Design review of a nanobody against a Bursaphelenchus molybdopterin synthase sulfur carrier subunit

The target, the sulfur carrier subunit or possibly one domain of it: MPVKVLLFGKAAELAGKKETFLEVHGEIRYETLLSNVFDSLPELNTIRENCVIAVDQKYGSTNEWFHIKDNTEIAIIPPLSGG

The starting nanobody, 115 residues long: QVQLQESGGGLVQAGGSLRLSCAVSGITVSGLDLYWYRQAPGKQRELVAIIIEGPYTVYADSAKGRFTISRDNTKNTVYLQMDNLKPEDTAVYYCNAQRDDTQYWGQGTQVTVSS

The predicted pose of the binder on its target:
Amino acid sequence: MPVKVLLFGKAAELAGKKETFLEVHGEIRYETLLSNVFDSLPELNTIRENCVIAVDQKYGSTNEWFHIKDNTEIAIIPPLSGG
Amino acid sequence: QVQLQESGGGLVQAGGSLRLSCAVSGITVSGLDLYWYRQAPGKQRELVAIIIEGPYTVYADSAKGRFTISRDNTKNTVYLQMDNLKPEDTAVYYCNAQRDDTQYWGQGTQVTVSS
Repeated sequence: MPVKVLLFGKAAELAGKKETFLEVHGEIRYETLLSNVFDSLPELNTIRENCVIAVDQKYGSTNEWFHIKDNTEIAIIPPLSGG
Repeated sequence: QVQLQESGGGLVQAGGSLRLSCAVSGITVSGLDLYWYRQAPGKQRELVAIIIEGPYTVYADSAKGRFTISRDNTKNTVYLQMDNLKPEDTAVYYCNAQRDDTQYWGQGTQVTVSS
């Protein structure tokens, strides 16, 4: 089953929607998750450098493994560059 | 003129709690995306907590379960409740507010957690 992806702020504006779905399941590294997201939503590439990708309301380090299940919720949050 | 003013920092023993406040003037918090960052000596500033639309909250892995971000629209203030504090939480904590392409920073408040 596709996994729900919530889009906030500039991400929602660029995508033209506040919600979408991705085919991503299992154990995945943060970098691979990013690639899947931006491959599926190439209109978001302009904000890729500053996006926060949250899995079930928690964002992790670049070395963290994520366990993606049918009930997982992904959020794309594009803060302005904060340092 | 928009200003963000943090307060509530200080010295606390490990296991203790602090409540940080960010008083906002010149703009209404209800329309803002709100962030808490922290910066420890010699480290890069890191994002700790987010509250946006809805509200929808997100926490850094290091903060989830111990910190709570909230806002009080009647006081135009953003809070960070910090429980079960650890020495590694020692940092200057910054409030940040964003709308569209504009962001605003507070000056920071020092939190020091002794073992």

The site has three parts. The target's Leu6, Phe8, Ala54, Ala75 and Ile77 form a hydrophobic patch on its strands, met by the binder's Ile50, Ile52, Tyr56 and Val58 in CDR2. Beside it, the target's Gln57, Lys58 and Tyr59 lie in a loop that hydrogen-bonds to the binder's backbone. The target's tail, from Pro79 onward, meets Gln98 and Gln103 of CDR3.

All structures and binding effects here are model predictions, and none is an experimental finding. Numbering runs sequentially along each chain and follows no antibody scheme. Every change is to the binder, and each mutant is built from and compared with the reference, the best design so far.

The first mutant changes threonine 57 to serine, and its complex is predicted to be less tight than the reference. Thr57, in CDR2, hydrogen-bonds to the target's Gln57 through both backbone and side chain. Serine keeps only the backbone bond, and the binder's Ile50 loses touch with the target's Ile77. Without a branched side chain, this stretch may hold its extended shape less well. The starting design remains the reference.

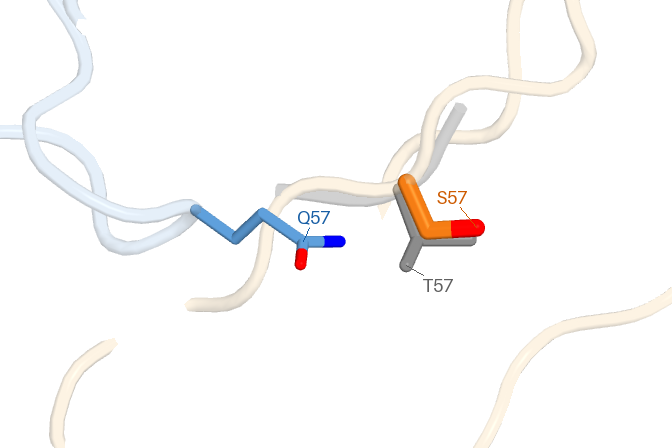
Threonine 57 to serine beside the target's Gln57, with the old side chain gray, the new one orange and target residues blue. Here and below, any dashes link polar atoms that lie close in one sampled model; the text goes by what most predictions agree on, which may be fewer bonds.

Think of threonine 57 to isoleucine as a predicted upgrade to binding. Isoleucine also keeps only the backbone bond to the target's Gln57, so the side-chain bond is dispensable, and the binder's Tyr56 now reaches the target's Ile77. Isoleucine and threonine both branch at the beta carbon, which favors an extended backbone and may be what serine lacks. Ile57 is carried into the reference.

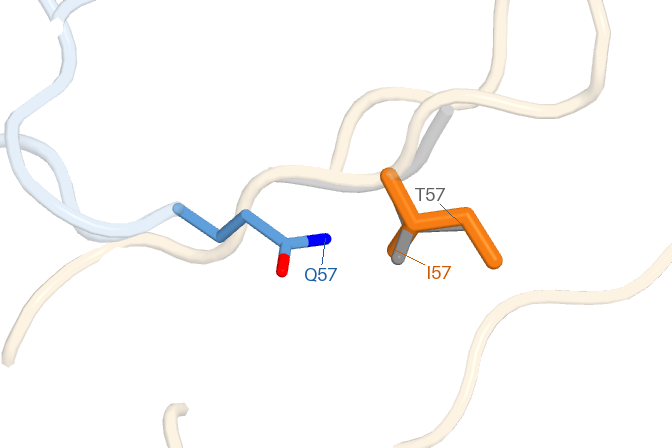
Threonine 57 to isoleucine, with the target's Gln57.

As I read the prediction, leucine 32 to tyrosine is a non-event for binding. Neither side chain at this CDR1 position makes lasting contact with the target, so the ring presumably has nothing to work on. The reference keeps Leu32.

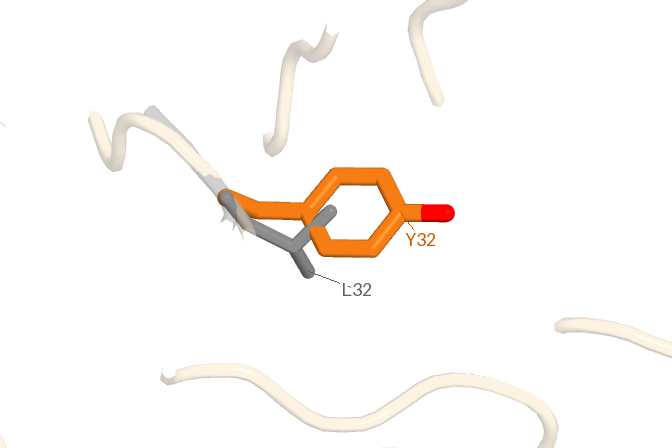
Leucine 32 to tyrosine, with no target residue near enough to draw.

For the binder carrying leucine 34 to histidine and glutamine 98 to glutamate, the computed association is favored over the reference. Position 34, in CDR1, stays clear of the target. Glu98, like the glutamine, rests against the target's Pro79 and Leu80 and bonds to the Leu80 backbone. The differences lie elsewhere: the binder's Gln103 trades its bond to the backbone of the target's Ser81 for one to the side chain, and its Trp105 settles against that serine, while its Leu47 leaves the target's Tyr59. This mutant alone cannot divide the credit, and both changes enter the reference.

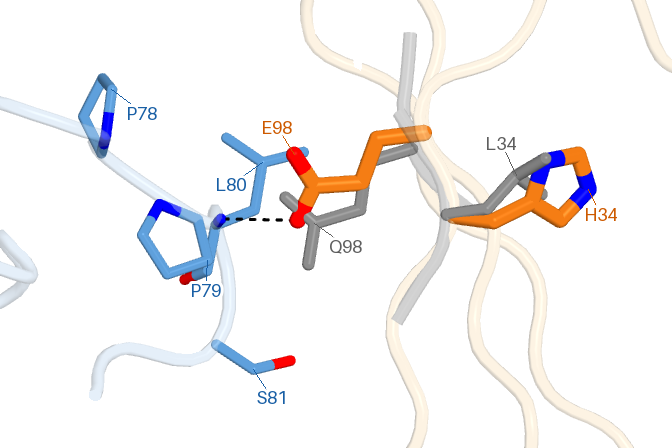
Leucine 34 to histidine and glutamine 98 to glutamate, with the target's Pro78 through Ser81.

Once isoleucine 57 to leucine and valine 58 to leucine are in the sequence, predicted affinity is much lower. No reliable complex emerges. In the reference, Val58 nestles among the target's Ala54, Gln57, Lys58 and Ile77. A longer side chain could crowd that space, and both changes remove beta branching, but either could be responsible. Neither is kept.

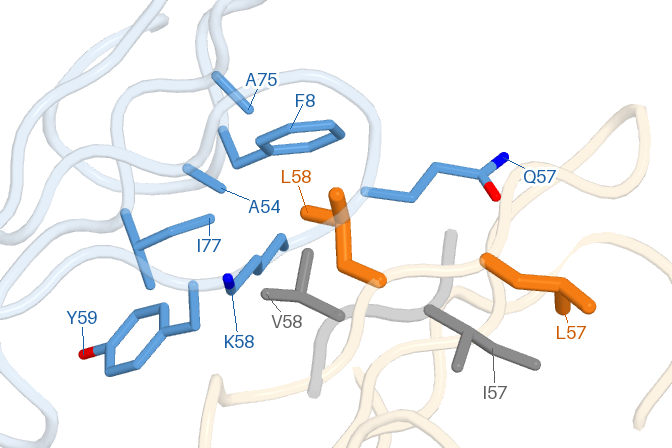
Isoleucine 57 and valine 58 each changed to leucine, with target residues including Ala54, Gln57, Lys58 and Ile77.

With isoleucine 57 to glycine and tyrosine 59 to isoleucine, the complex is predicted to be far weaker than the reference. The binder's placement becomes uncertain. Both original residues hydrogen-bond through their backbones, Ile57 to the target's Gln57 and the binder's Tyr59 to the target's Gln57 and Tyr59. Glycine's flexibility may loosen this pairing, though the loss of the ring could matter as much. The reference stands.

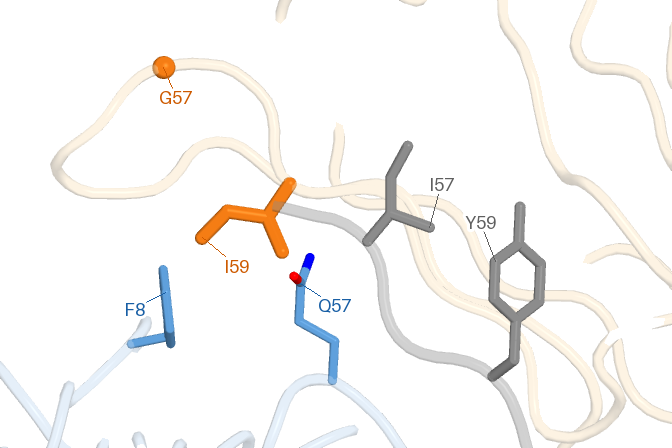
Isoleucine 57 to glycine and tyrosine 59 to isoleucine, overlaid on the reference pose with the target's Phe8 and Gln57.

Glutamine 103 to tryptophan counts as a large downgrade to modelled binding. Gln103 touches the target's Leu80 and hydrogen-bonds to its Ser81. Tryptophan covers Pro79 and Leu80 but gives up that bond, and the binder's Tyr35 and Glu98 both lose Pro79. The bulky ring seems to take over surface its neighbors already use. Gln103 stays.

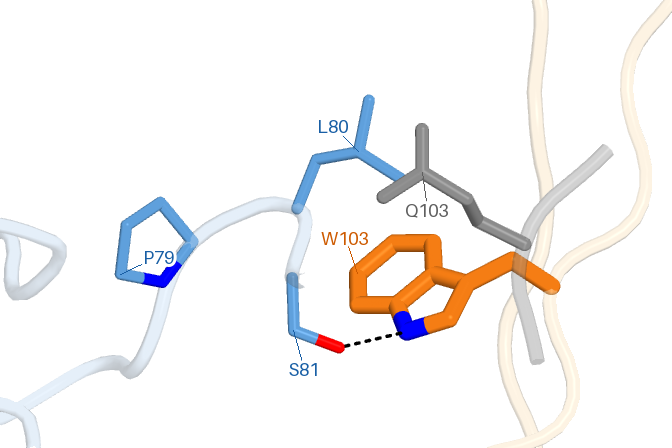
Glutamine 103 to tryptophan, with the target's Pro79, Leu80 and Ser81.

To my eye, tyrosine 56 to tryptophan is a heavy predicted loss for binding. Tyr56 lies against the target's Leu6, Phe8, Gln57, Ala75 and Ile77 and hydrogen-bonds to its Glu73. With tryptophan, the model finds no convincing arrangement. Tyrosine's flat ring and polar tip appear matched to a greasy patch with an acid at its rim, and a broader ring without the hydroxyl probably fits neither. The change is dropped.

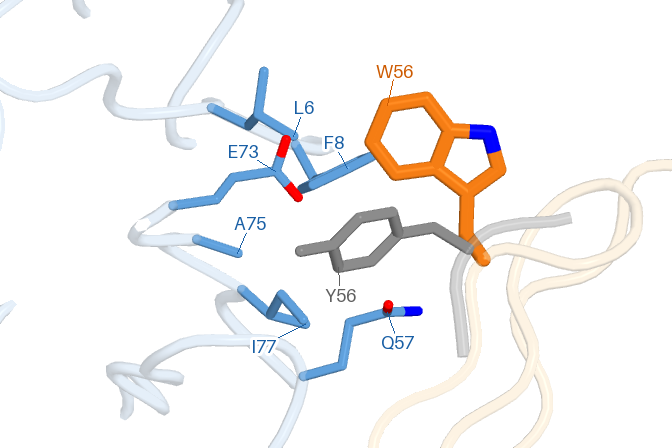
Tyrosine 56 to tryptophan, overlaid on the reference pose with the target's Leu6, Phe8, Gln57, Glu73, Ala75 and Ile77.

For the mutant with isoleucine 52 to leucine and glutamate 98 to isoleucine, the predicted association is strongly disfavored relative to the reference. Leu52 preserves the contacts with the target's Phe8 and Ile77. Ile98 still touches the target's Leu80 but loses Pro79 and cannot make the hydrogen bond, and the binder's Gln103 and Trp105 release Ser81. The visible damage is at the tail, which suggests position 98 without clearing position 52. Neither change is kept.

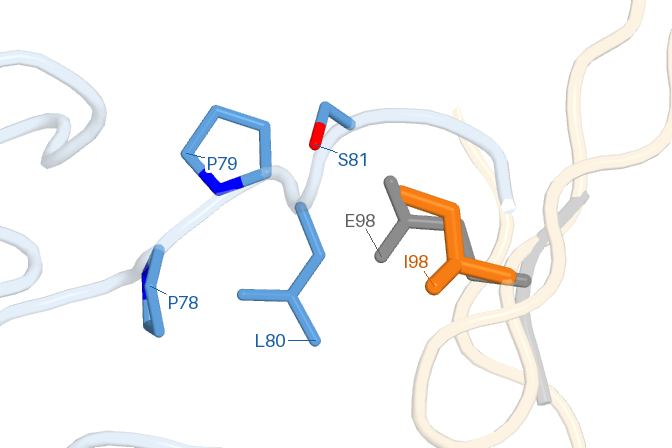
Glutamate 98 to isoleucine, with the target's Pro78 through Ser81.

With isoleucine 52 to aspartate in place, affinity is expected to fall sharply. The binder no longer docks in a dependable way. Ile52 sits against the target's Phe8 and Ile77, where a carboxylate would likely have to shed water with no partner to compensate. The reference keeps Ile52.

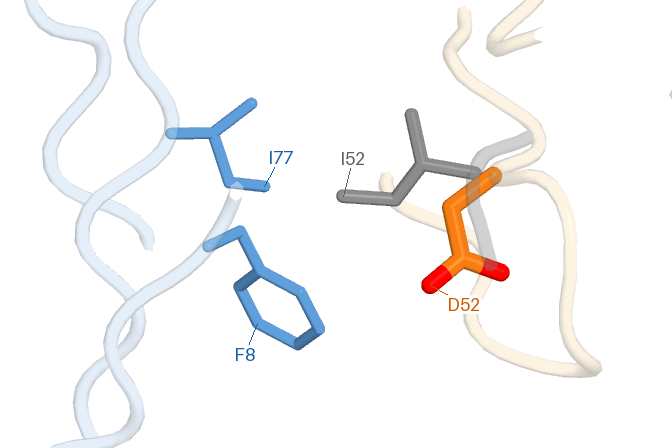
Isoleucine 52 to aspartate, overlaid on the reference pose with the target's Phe8 and Ile77.

The glutamate 98 to glutamine mutant is predicted to bind less tightly than the reference. Its own contacts with the target's Pro79 and Leu80 are unchanged, but the binder's Gln103 returns to the Ser81 backbone and Trp105 lifts off. Because His34 is still present, this isolates a benefit from Glu98, apparently through how the neighbors meet the tail. The contribution of His34 remains open, and Glu98 stays.

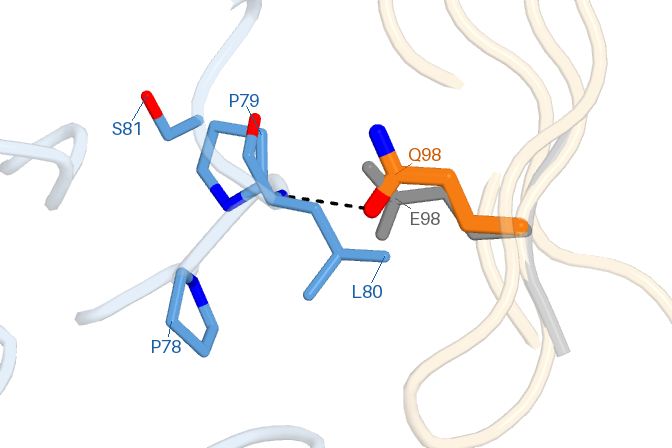
Glutamate 98 to glutamine, with the target's Pro78 through Ser81.

Think of tyrosine 59 to glutamate with aspartate 101 to asparagine as a downgrade to computed binding. Glu59 keeps the backbone bonds to the target's Gln57 and Tyr59, and position 101, in CDR3, only grazes the target's Leu80 either way. However, the binder's Asp61 loses its salt bridge to the target's Lys58, and Val58 loses the target's Ile77. A new acid near Asp61 may disturb it, although the changes are not separated. Both are dropped.

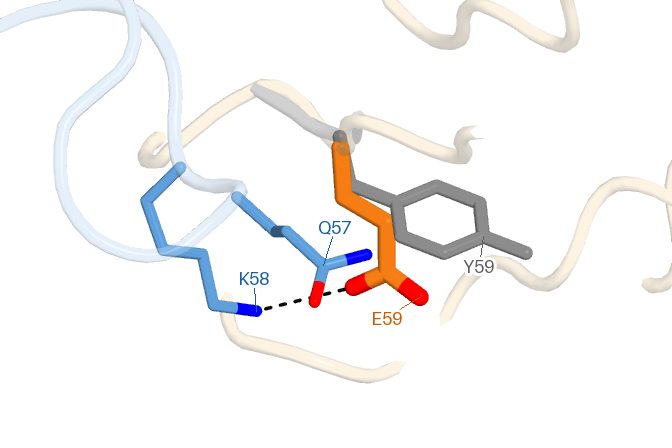
Tyrosine 59 to glutamate, with the target's Gln57 and Lys58.

The way I read the model, tyrosine 56 to histidine with valine 58 to aspartate is a severe loss for binding. The pair yields no trustworthy complex. Histidine offers the target's hydrophobic patch a smaller, more polar ring, while aspartate brings charge toward the target's Ala54 and Ile77. Either could plausibly spoil the fit, and the reference is unchanged.

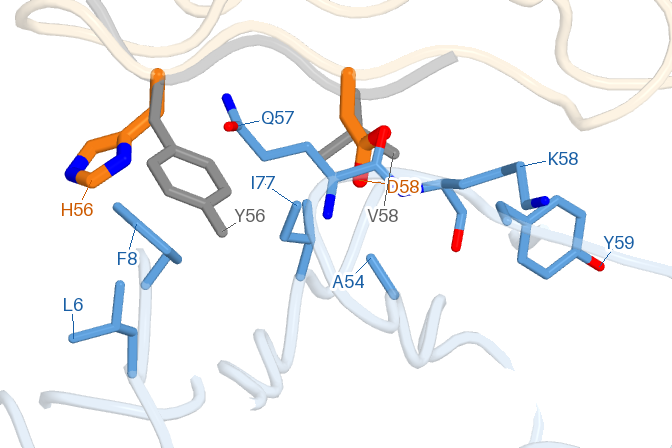
Tyrosine 56 to histidine and valine 58 to aspartate, overlaid on the reference pose with target residues including Leu6, Phe8, Ala54 and Ile77.

For the binder carrying glutamine 103 to glutamate, the modelled association is favored over the reference. Glu103 keeps the contact with the target's Leu80 and the hydrogen bond to Ser81, and the binder's Leu47 now touches the target's terminal Gly83. A carboxylate of nearly the same shape may accept the serine's hydrogen bond more strongly, though no new salt bridge explains the gain. Glu103 joins the reference.

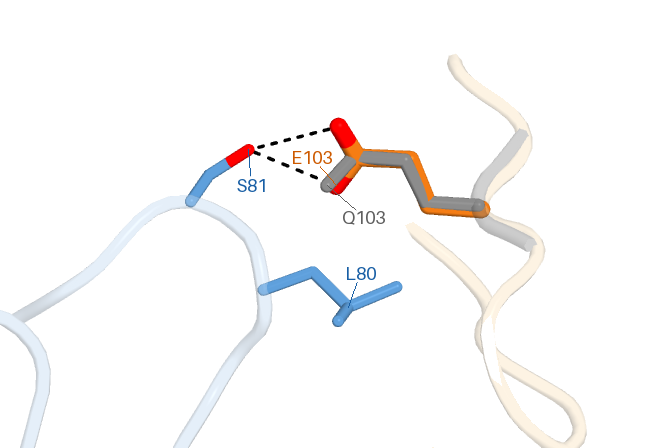
Glutamine 103 to glutamate, with the target's Leu80 and Ser81.

Once tyrosine 59 to aspartate is made, predicted affinity is far lower. The model cannot place the binder with confidence. The tyrosine's hydrogen bonds to the target run through its backbone, so the contacts do not readily explain this. Aspartate's poor fit to extended backbones is one possibility. The tyrosine stays.

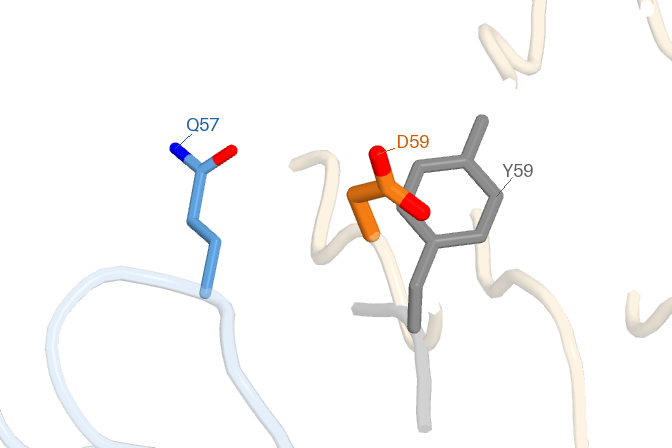
Tyrosine 59 to aspartate, with the target's Gln57.

The complex of the tyrosine 59 to tryptophan mutant is computed to be much weaker than the reference. Again no credible docking results, so an aromatic ring alone is not enough. Tyrosine may brace the binder's own structure behind the backbone pairing in a way the replacements do not. The reference holds.

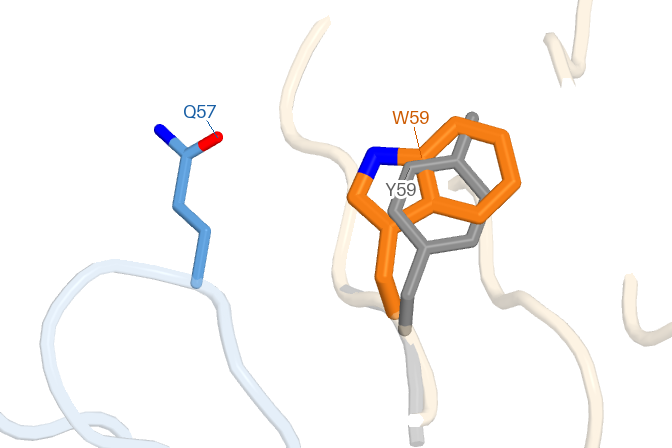
Tyrosine 59 to tryptophan, with the target's Gln57.

Glutamate 103 to valine amounts to a predicted downgrade to binding. Valine still touches the target's Leu80 but cannot bond to Ser81, and the binder's Leu47 loses Gly83. The binder's Asn96 and Glu98 pick up hydrogen bonds to Ser81, apparently without making up the difference. As with tryptophan, hydrophobic contact seems a poor substitute for a polar partner here. Glu103 stays.

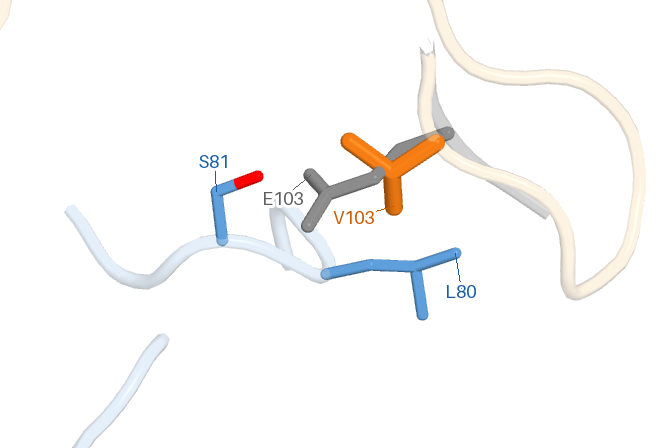
Glutamate 103 to valine, with the target's Leu80 and Ser81.

As I see it, isoleucine 52 to valine with tyrosine 56 to leucine is a major loss for predicted binding. The binding geometry is left unresolved. Both changes shrink side chains covering the target's Phe8 and Ile77, and leucine cannot bond to its Glu73. Hydrophobicity alone seems insufficient, though the blame cannot be divided. Neither change is kept.

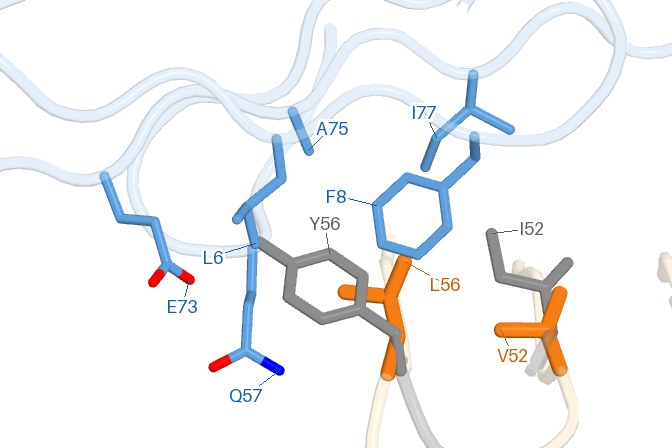
Isoleucine 52 to valine and tyrosine 56 to leucine, overlaid on the reference pose with target residues including Phe8, Glu73 and Ile77.

For the mutant with valine 58 to aspartate and glutamate 98 to leucine, the association is predicted to be heavily disfavored. No well-defined complex appears. Aspartate would put a charge against the target's Ala54, and leucine cannot hydrogen-bond to the target's Leu80 backbone, so separate parts of the site may suffer at once. The reference stands.

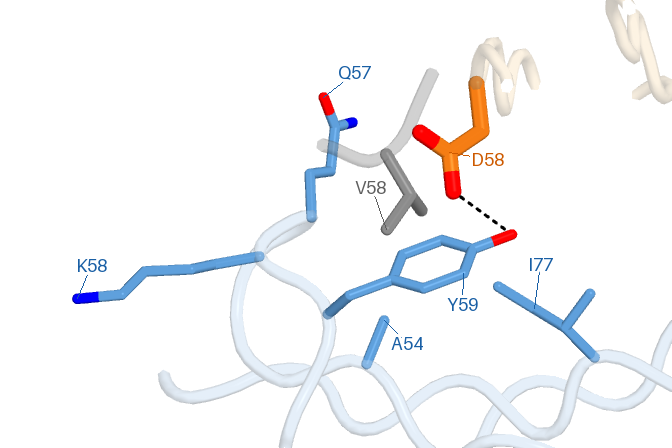
Valine 58 to aspartate, with the target's Ala54, Gln57, Lys58, Tyr59 and Ile77.

The best design overall carries leucine 34 to histidine, threonine 57 to isoleucine, glutamine 98 to glutamate and glutamine 103 to glutamate. It is predicted to bind far better than the start, with a confidently modelled interface that also includes a hydrogen bond from the binder's Tyr37 to the backbone of the target's Gly82.

Its sequence: QVQLQESGGGLVQAGGSLRLSCAVSGITVSGLDHYWYRQAPGKQRELVAIIIEGPYIVYADSAKGRFTISRDNTKNTVYLQMDNLKPEDTAVYYCNAERDDTEYWGQGTQVTVSS

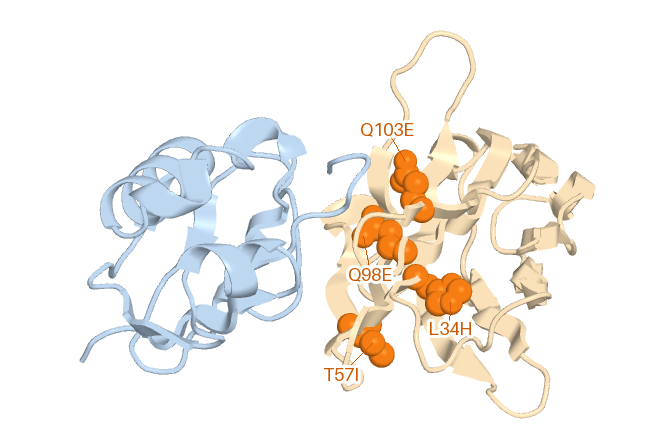
The final complex, with the target pale blue, the binder pale orange and side chains that differ from the start as orange spheres.

Against the target's hydrophobic patch, the predictions favor closely fitted side chains: Ile52 over Phe8 and Ile77, Tyr56 reaching across to Glu73, and Val58 against Ala54. Every mutant altering these binder positions fares much worse, although only aspartate at 52 and tryptophan at 56 are tested alone. Along the target's Gln57 to Tyr59 loop, they favor intact backbone pairing, with beta-branched isoleucine at binder position 57, tyrosine at 59, and Asp61 bridging to the target's Lys58.

At the target's tail, the predictions favor glutamate at binder positions 98 and 103, hydrogen-bonding to the Leu80 backbone and to Ser81, with the binder's Tyr35 and Trp105 alongside. They argue against charge in the hydrophobic patch, tryptophan at 56, 59 or 103, small flexible residues at 57, and trading the tail's polar partners for hydrophobic ones.